The starting design is a 94-residue helical minibinder that lies with its first and third helices against the target, a DUF2795 domain-containing protein from Methanobacteriaceae.

Target sequence: MAVTAADVERAIRGIDFPADRNDLIQQAQNNKADSNVIDILKNLPGNQFNSPIDVSKAFGKERRMHRG

Starting binder sequence: SEEVVLEYIEEFEEMMAWVKEDLLKKIKNEKHLKLLEKMFQKMGEIFLKEKNEIINNTSYPDLDEKMEELMDKIYDEMSKEYKKLIKEIKKDRQ

Here is the predicted structure of the unmutated complex.
């Protein structure tokens, strides 16, 4: 199944903002997220995230880039 | 197409759900909860109204672009509202 916003949220649960992409990836690894979710985090546009809204925006753009 | 609009509706709802979960963890009192409810009502009304205007006034080739522009506006406004609520939470020690 495709990675959902809920999967991303669970993967980085407990993150402190502001965070960069490596912070998101490390948090997801600490939360033992699936490799498919970690791959999504590696592909997020942007590198600086100041709130969950910034992550949601980046995930939306990533998903649209791979829509077709 | 209708499928494109549905994808943006889902994106909006997912973002709203995530922000709600985040802010509920931080909210300390009824004042903050009322501010959250007002924020969500405002954002829901903006998205619904502007989505409908886009659907009613935009031809298929431009629909995806117009919906993406709406989402960019939504993310910007949500960031502003989020920042305001966080300031209120930090200011209110009780």
């Amino acid at each position: 199944m495709a990675v959902t916003a809920a999967d991303v949220e669970r993967a980085i649960r407990g993150i402190d903002f502001p965070a960069d992409r490596n912070d998101l990836i490390q948090q997801a690894q600490n939360n033992k997220a699936d490799s498919n979710v970690i791959d999504i985090l590696k592909n997020l546009p942007g590198n600086q995230f100041n709130s969950p809204i910034d992550v949601s925006k980046a995930f939306g753009k990533e998903r649209r880039m791979h829509r077709g | 197409s209708e499928e494109v609009v549905l994808e943006y509706i889902e994106e909006f709802e997912e973002m709203m759900a995530w922000v709600k979960e985040d802010l509920l963890k931080k909210i300390k009192n009824e004042k903050h909860l009322k501010l959250l409810e007002k924020m969500f009502q405002k954002m829901g009304e903006i998205f619904l109204k502007e989505k409908n205007e886009i659907i009613n006034n935009t031809s298929y080739p431009d629909l995806d672009e117009k919906m993406e522009e709406l989402m960019d506006k939504i993310y910007d406004e949500m960031s502003k509202e989020y920042k305001k609520l966080i300031k209120e939470i930090k200011k209110d020690r009780q």

The binder's M15, W18, V19, Y75, M78 and Y82 cover a surface centred on target residues P52, I53 and S56. Alongside, acidic binder residues pair with the target's K61, R63, R64 and R67. All structures here are models, and each change's effect on binding is computed, not measured. Each mutant is compared with the parent sequence, the best design up to that point.

## Mutant 1: M15T

Binder M15, on helix 1, rests against target S56. Against the parent sequence, M15T is predicted to make a poorer binder. Threonine still reaches S56, but it is shorter and β-branched, so it probably fills the space less well and suits the helix less.

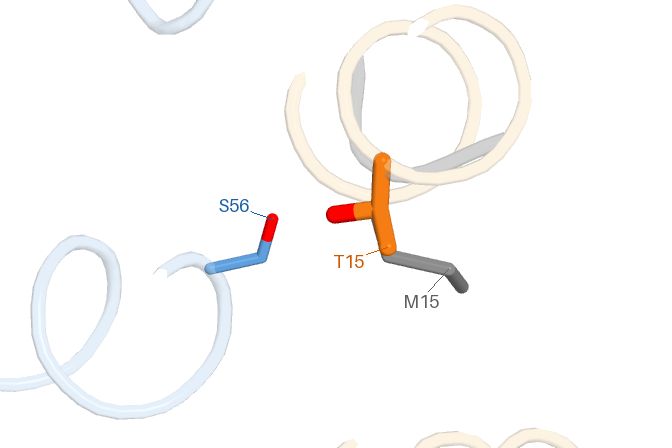
M15T beside target S56, with the old side chain in gray, the new one in orange and the target in blue. In every panel, a dashed line is a polar contact in that particular model; the discussion ignores those that don't recur across predictions.

## Mutant 2: N29S

Binder N29 sits in a loop and has no lasting contact with the target. Computed binding for N29S is essentially unaltered. Serine stays clear of the target too, and the change is not kept.

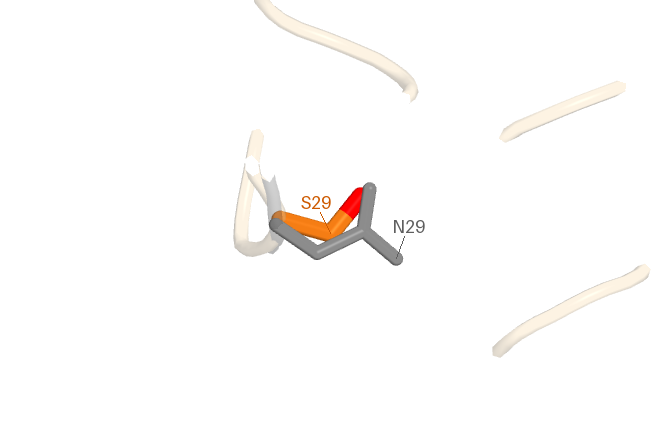
N29S, with no target residue near enough to draw.

## Mutant 3: V19F

Binder V19, on helix 1, touches target I53. V19F is expected to weaken binding. Phenylalanine reaches target P52, I53 and S56, but binder W18 and D22 lose P52, and binder M15 loses S56. The ring seems to crowd out its neighbours.

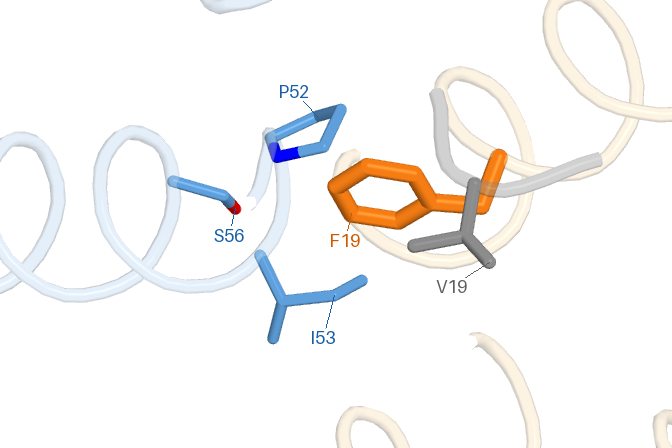
V19F with target P52, I53 and S56.

## Mutant 4: W18N

Binder W18, on helix 1, spans target V8, E9, I12, P52, V55 and S56. One would expect the W18N variant to bind more weakly than the parent sequence. Asparagine retains only E9, and a small polar group probably leaves this largely hydrophobic patch uncovered.

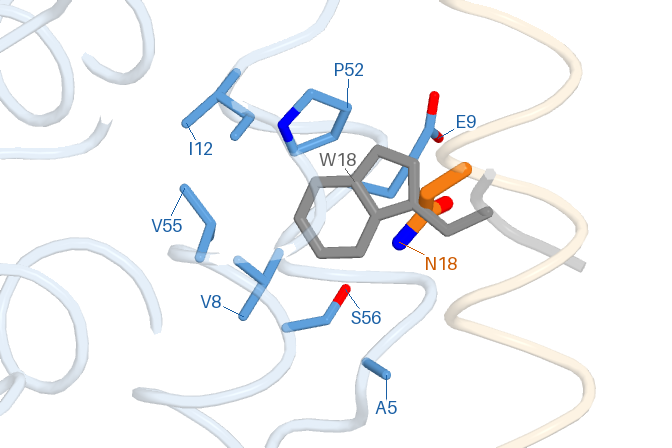
W18N with target V8, E9, I12, P52, V55 and S56.

## Mutant 5: V19I

This change returns to binder V19 and its contact with target I53. V19I is predicted to leave the binder about as good as the parent sequence. Isoleucine keeps I53 and adds target P52, suggesting room for one more carbon but little reward for it. Valine stays.

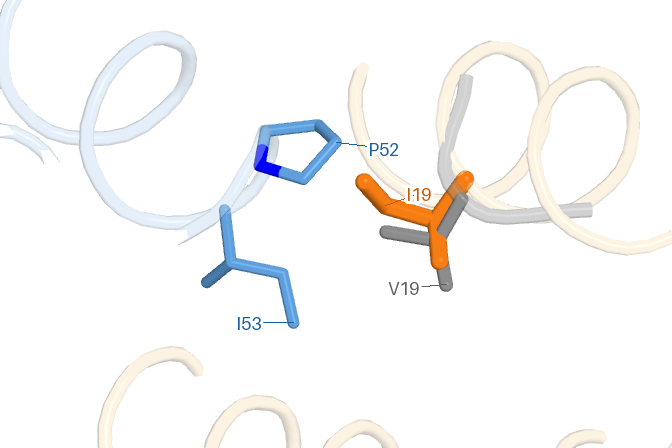
V19I with target P52 and I53.

## Mutant 6: E7G+E11Y+D72G

Binder E7 and E11, on helix 1, and D72, on helix 3, form salt bridges to target R67, R64 and K61 respectively. Computed binding for this mutant is weaker. Y11 touches target A5, F59 and R63 and hydrogen-bonds to the backbone of S56 and G60, but neither glycine holds a contact. The lost charge pairs may outweigh that gain, and glycine can destabilize helices, though no single change can be blamed.

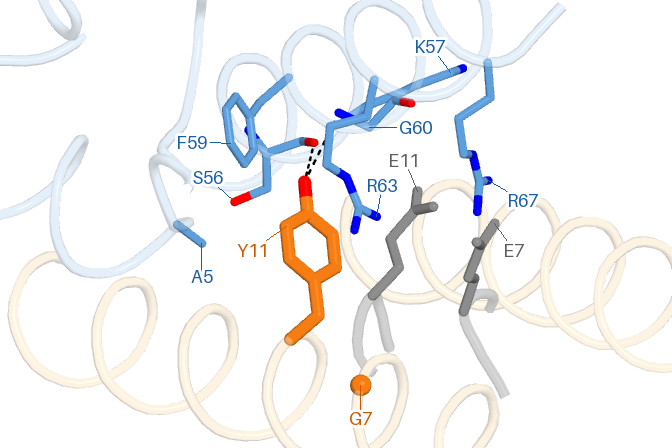
E11Y and E7G, with target residues including A5, S56, F59, G60, R63 and R67.

## Mutant 7: E7Q+Y8R+Y82L

Binder E7 pairs with target R67, Y8 lies against target R64, and Y82, on helix 3, covers target S51, P52 and I53. The combination is expected to weaken binding greatly. The binder settles in a different position: Q7 loses its partner, R8 brings positive charge near R64, and L82 only grazes S51 and I53. Repulsion and lost ring contacts may both contribute.

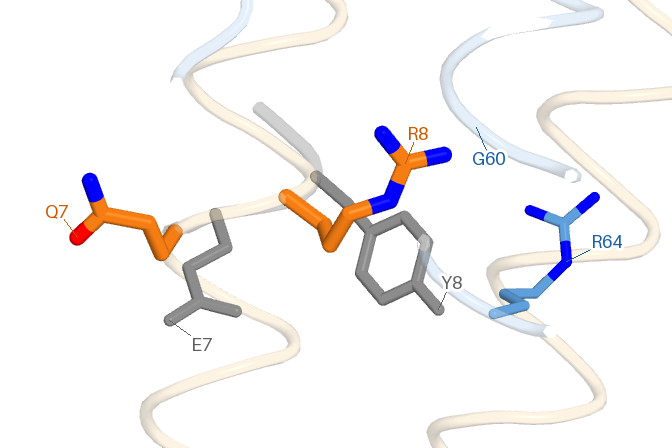
Y8R and E7Q near target G60 and R64, with the old binder superimposed on the new placement.

## Mutant 8: E14R

Binder E14, on helix 1, touches target A5 and pairs with R63. One would expect the E14R variant to bind about as tightly as the parent sequence. Arginine touches target A5 and A6 and pairs with E9 instead, so one salt bridge apparently replaces another. The change is not kept.

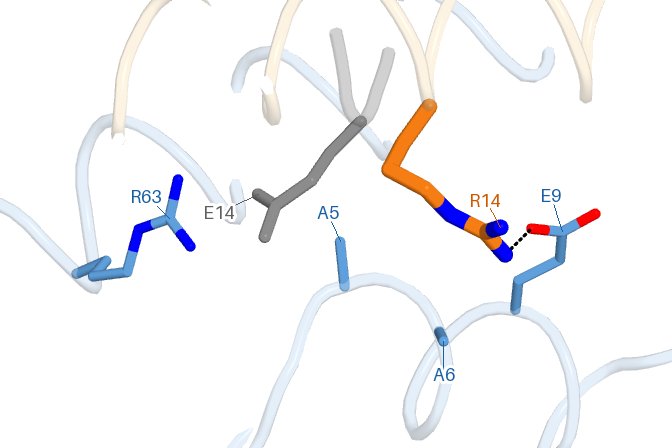
E14R with target A5, A6, E9 and R63.

## Mutant 9: E7D+E14R+E68N

Binder E7 pairs with target R67, E14 with R63, and E68, on helix 3, with K61 and R64. Against the parent sequence, these changes are predicted to leave binding about level. D7 takes over target R63, R14 again finds E9, and N68 hydrogen-bonds to R64. This polar network seems able to swap partners, but the parent sequence stands.

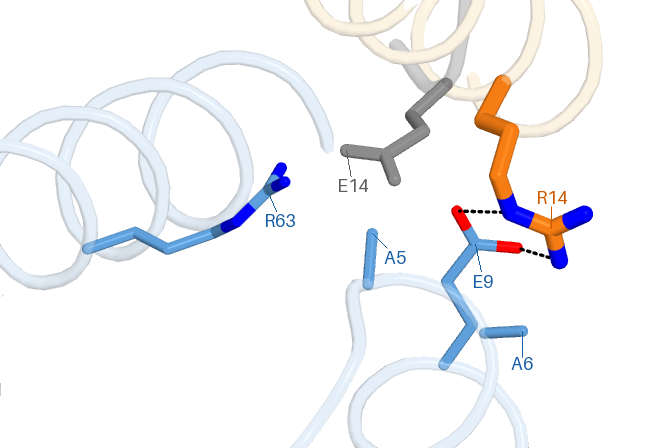
E14R from this triple mutant, with target A5, A6, E9 and R63.

## Mutant 10: Y8W+W18L+E68Y

Binder Y8 lies against target R64, W18 covers the patch around target I12 and V55, and E68 pairs with target K61 and R64. Computed binding for this mutant is far weaker. The binder moves, leaving W8 brushing target R63, L18 against R13 and Y68 against R64. Leaving the hydrophobic patch and losing salt bridges are plausible costs, but the changes cannot be separated.

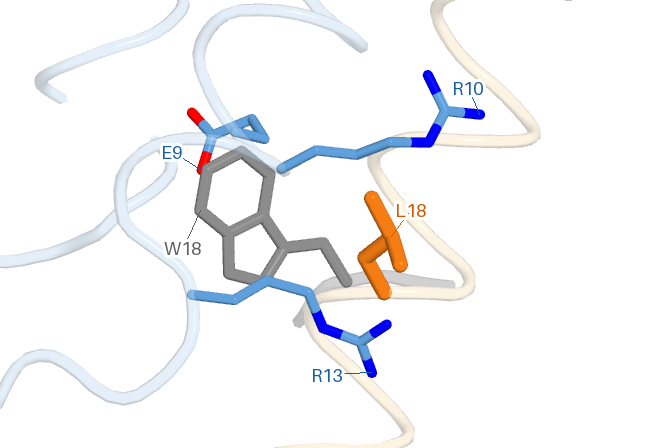
W18L near target E9, R10 and R13, with the old binder overlaid on the new placement.

## Mutant 11: E14F+E68N+D72T

Binder E14 pairs with target R63, E68 with K61 and R64, and D72 with K61. The three changes are expected to weaken binding. F14 touches target A6, N68 hydrogen-bonds to R64, and T72 has no stable contact. Binder E10 picks up R63, but nothing replaces the bridges to K61. Since E68N was tolerated in mutant 9, the cost may lie in the other changes or in removing several acids together.

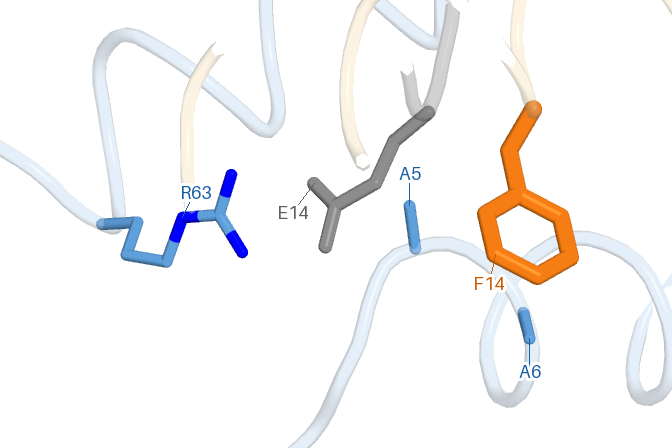
E14F with target A5, A6 and R63.

## Mutant 12: D22Y

Binder D22, on helix 1, touches target P52. One would expect the D22Y variant to bind more tightly than the parent sequence. Tyrosine keeps P52, lies against target F17 and hydrogen-bonds to that residue's backbone. The gain likely comes from a ring that covers nonpolar surface while carrying a hydroxyl to the target's loop. This mutant becomes the parent sequence.

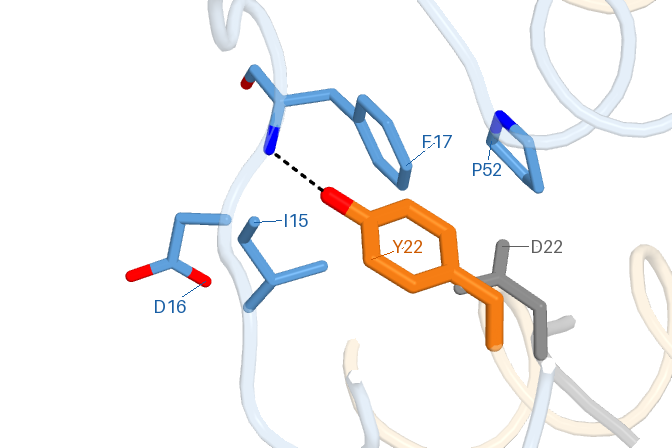
D22Y with target I15, D16, F17 and P52.

## Mutant 13: K26R

Binder K26, on helix 1, forms a salt bridge with target D16. Against the new parent sequence, K26R is predicted to make an equally good binder. Arginine forms the same bridge, so either positive side chain seems to serve. Lysine stays.

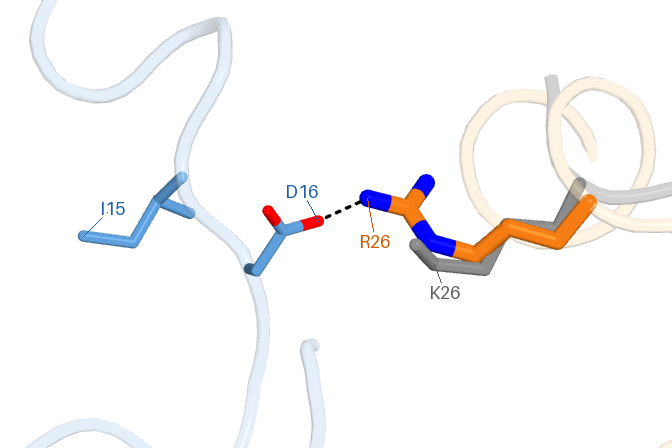
K26R with target I15 and D16.

## Mutant 14: K83A

Binder K83, on helix 3, does not engage the target. Computed binding for K83A is about the same. Alanine makes no contact either, as fits a position outside the interface, and is not kept.

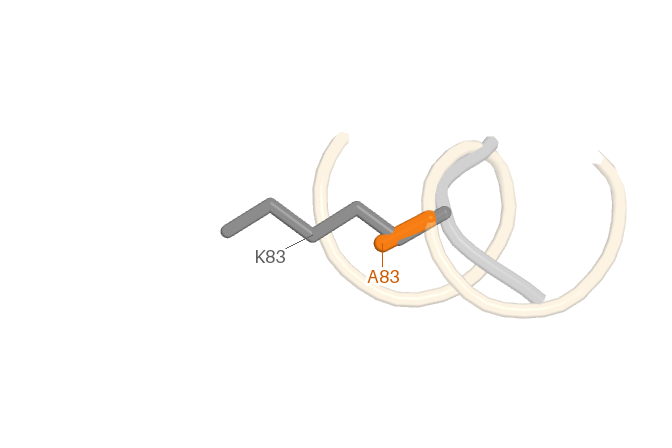
K83A, with no target residue close enough to show.

## Mutant 15: W18M+E21K+F40M

In the current parent sequence, binder W18 touches target E9, I12, P52 and V55. Binder E21 pairs with target R13 but lies near the like-charged E9, and F40, on helix 2, has no target contact. Together the changes are expected to improve binding.

M18 touches target E9, V55 and S56, while M40 stays off the interface. K21 lies against target E9, though now near the like-charged R13. Binder K25 also reaches target R13, and binder E11 reaches G60. Flexible methionine may preserve enough hydrophobic cover while lysine relieves repulsion with E9, but no change can be credited alone. All three enter the parent sequence.

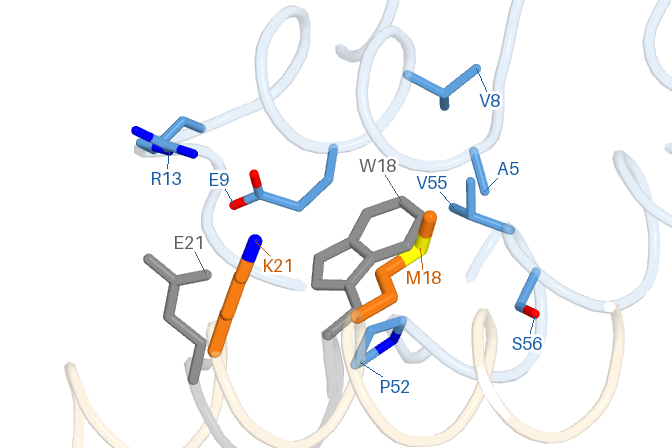
W18M and E21K, with target residues including E9, R13, P52, V55 and S56.

## Mutant 16: Y82I

Binder Y82 covers target S51, P52 and I53. One would expect the Y82I variant to bind far more weakly than the parent sequence. Isoleucine holds only I53, while binder M18 loses target V55 and binder V19 loses P52. As with leucine in mutant 7, a smaller aliphatic side chain apparently cannot replace the broad ring.

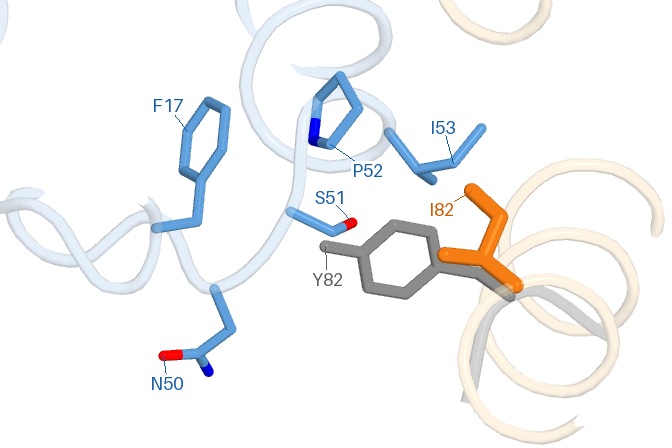
Y82I with target F17, N50, S51, P52 and I53.

## Mutant 17: A17N

Binder A17, on helix 1, has no persistent target contact. Against the parent sequence, A17N is predicted to leave binding much as it is. Asparagine finds no partner, and binder E11 loses target G60 at no evident cost. Alanine stays.

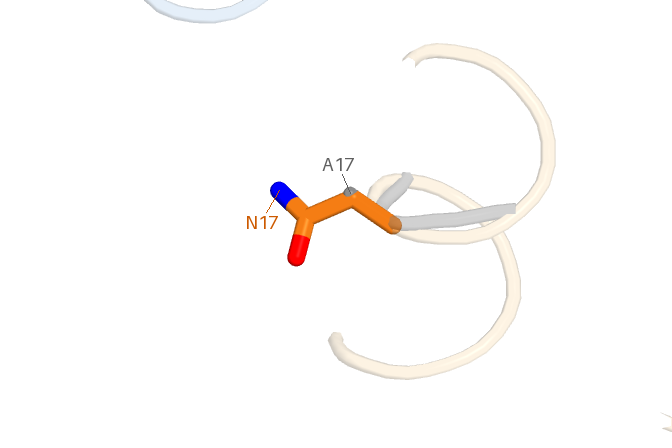
A17N, with no target residue within drawing distance.

## Mutant 18: V4L+L48E+Y60E

Binder V4, on helix 1, just brushes target R67, while L48 on helix 2 and Y60 on helix 3 make no contact. Computed binding for this mutant is essentially unchanged. L4 only brushes R67 as well, and neither glutamate engages the target, which likely explains the indifference. These changes are not kept.

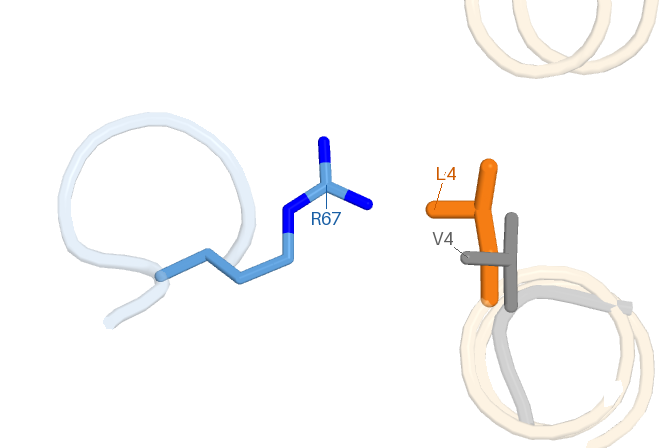
V4L with target R67.

## What this target wants

The best design is mutant 15, which carries W18M+E21K+D22Y+F40M and is predicted to bind better than the start, with a confidently modelled interface.

Final binder sequence: SEEVVLEYIEEFEEMMAMVKKYLLKKIKNEKHLKLLEKMMQKMGEIFLKEKNEIINNTSYPDLDEKMEELMDKIYDEMSKEYKKLIKEIKKDRQ

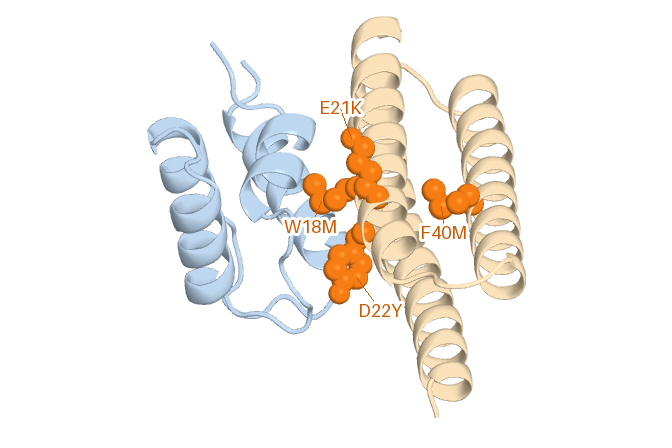
The final complex, with the target in pale blue, the binder in pale orange and side chains that differ from the start as orange spheres.

The predictions favor close, mostly hydrophobic cover of target F17, P52, I53, V55 and S56. On the binder, that means tyrosine at 82 and at 22, where it also hydrogen-bonds to the target backbone. Position 18 suits tryptophan or, alongside E21K+F40M, methionine. Position 15 prefers methionine to threonine, and 19 takes valine or isoleucine. Binder Y75 and M78 also cover target I53, but were never varied.

Around this centre, the predictions favor complementary charges: binder acids at 7, 11, 64 and 68 facing target R64 and R67, and lysine or arginine at 26 facing target D16. Position 14 accepts glutamate or arginine, and some salt bridges can be exchanged.

They disfavor a smaller aliphatic residue at binder position 82, a small polar one at 18 and a bulky ring at 19. Removing several acids at once or placing arginine beside target R64 also looks risky, though both were seen only in combined changes. Changes confined to positions away from the interface offer no predicted gain.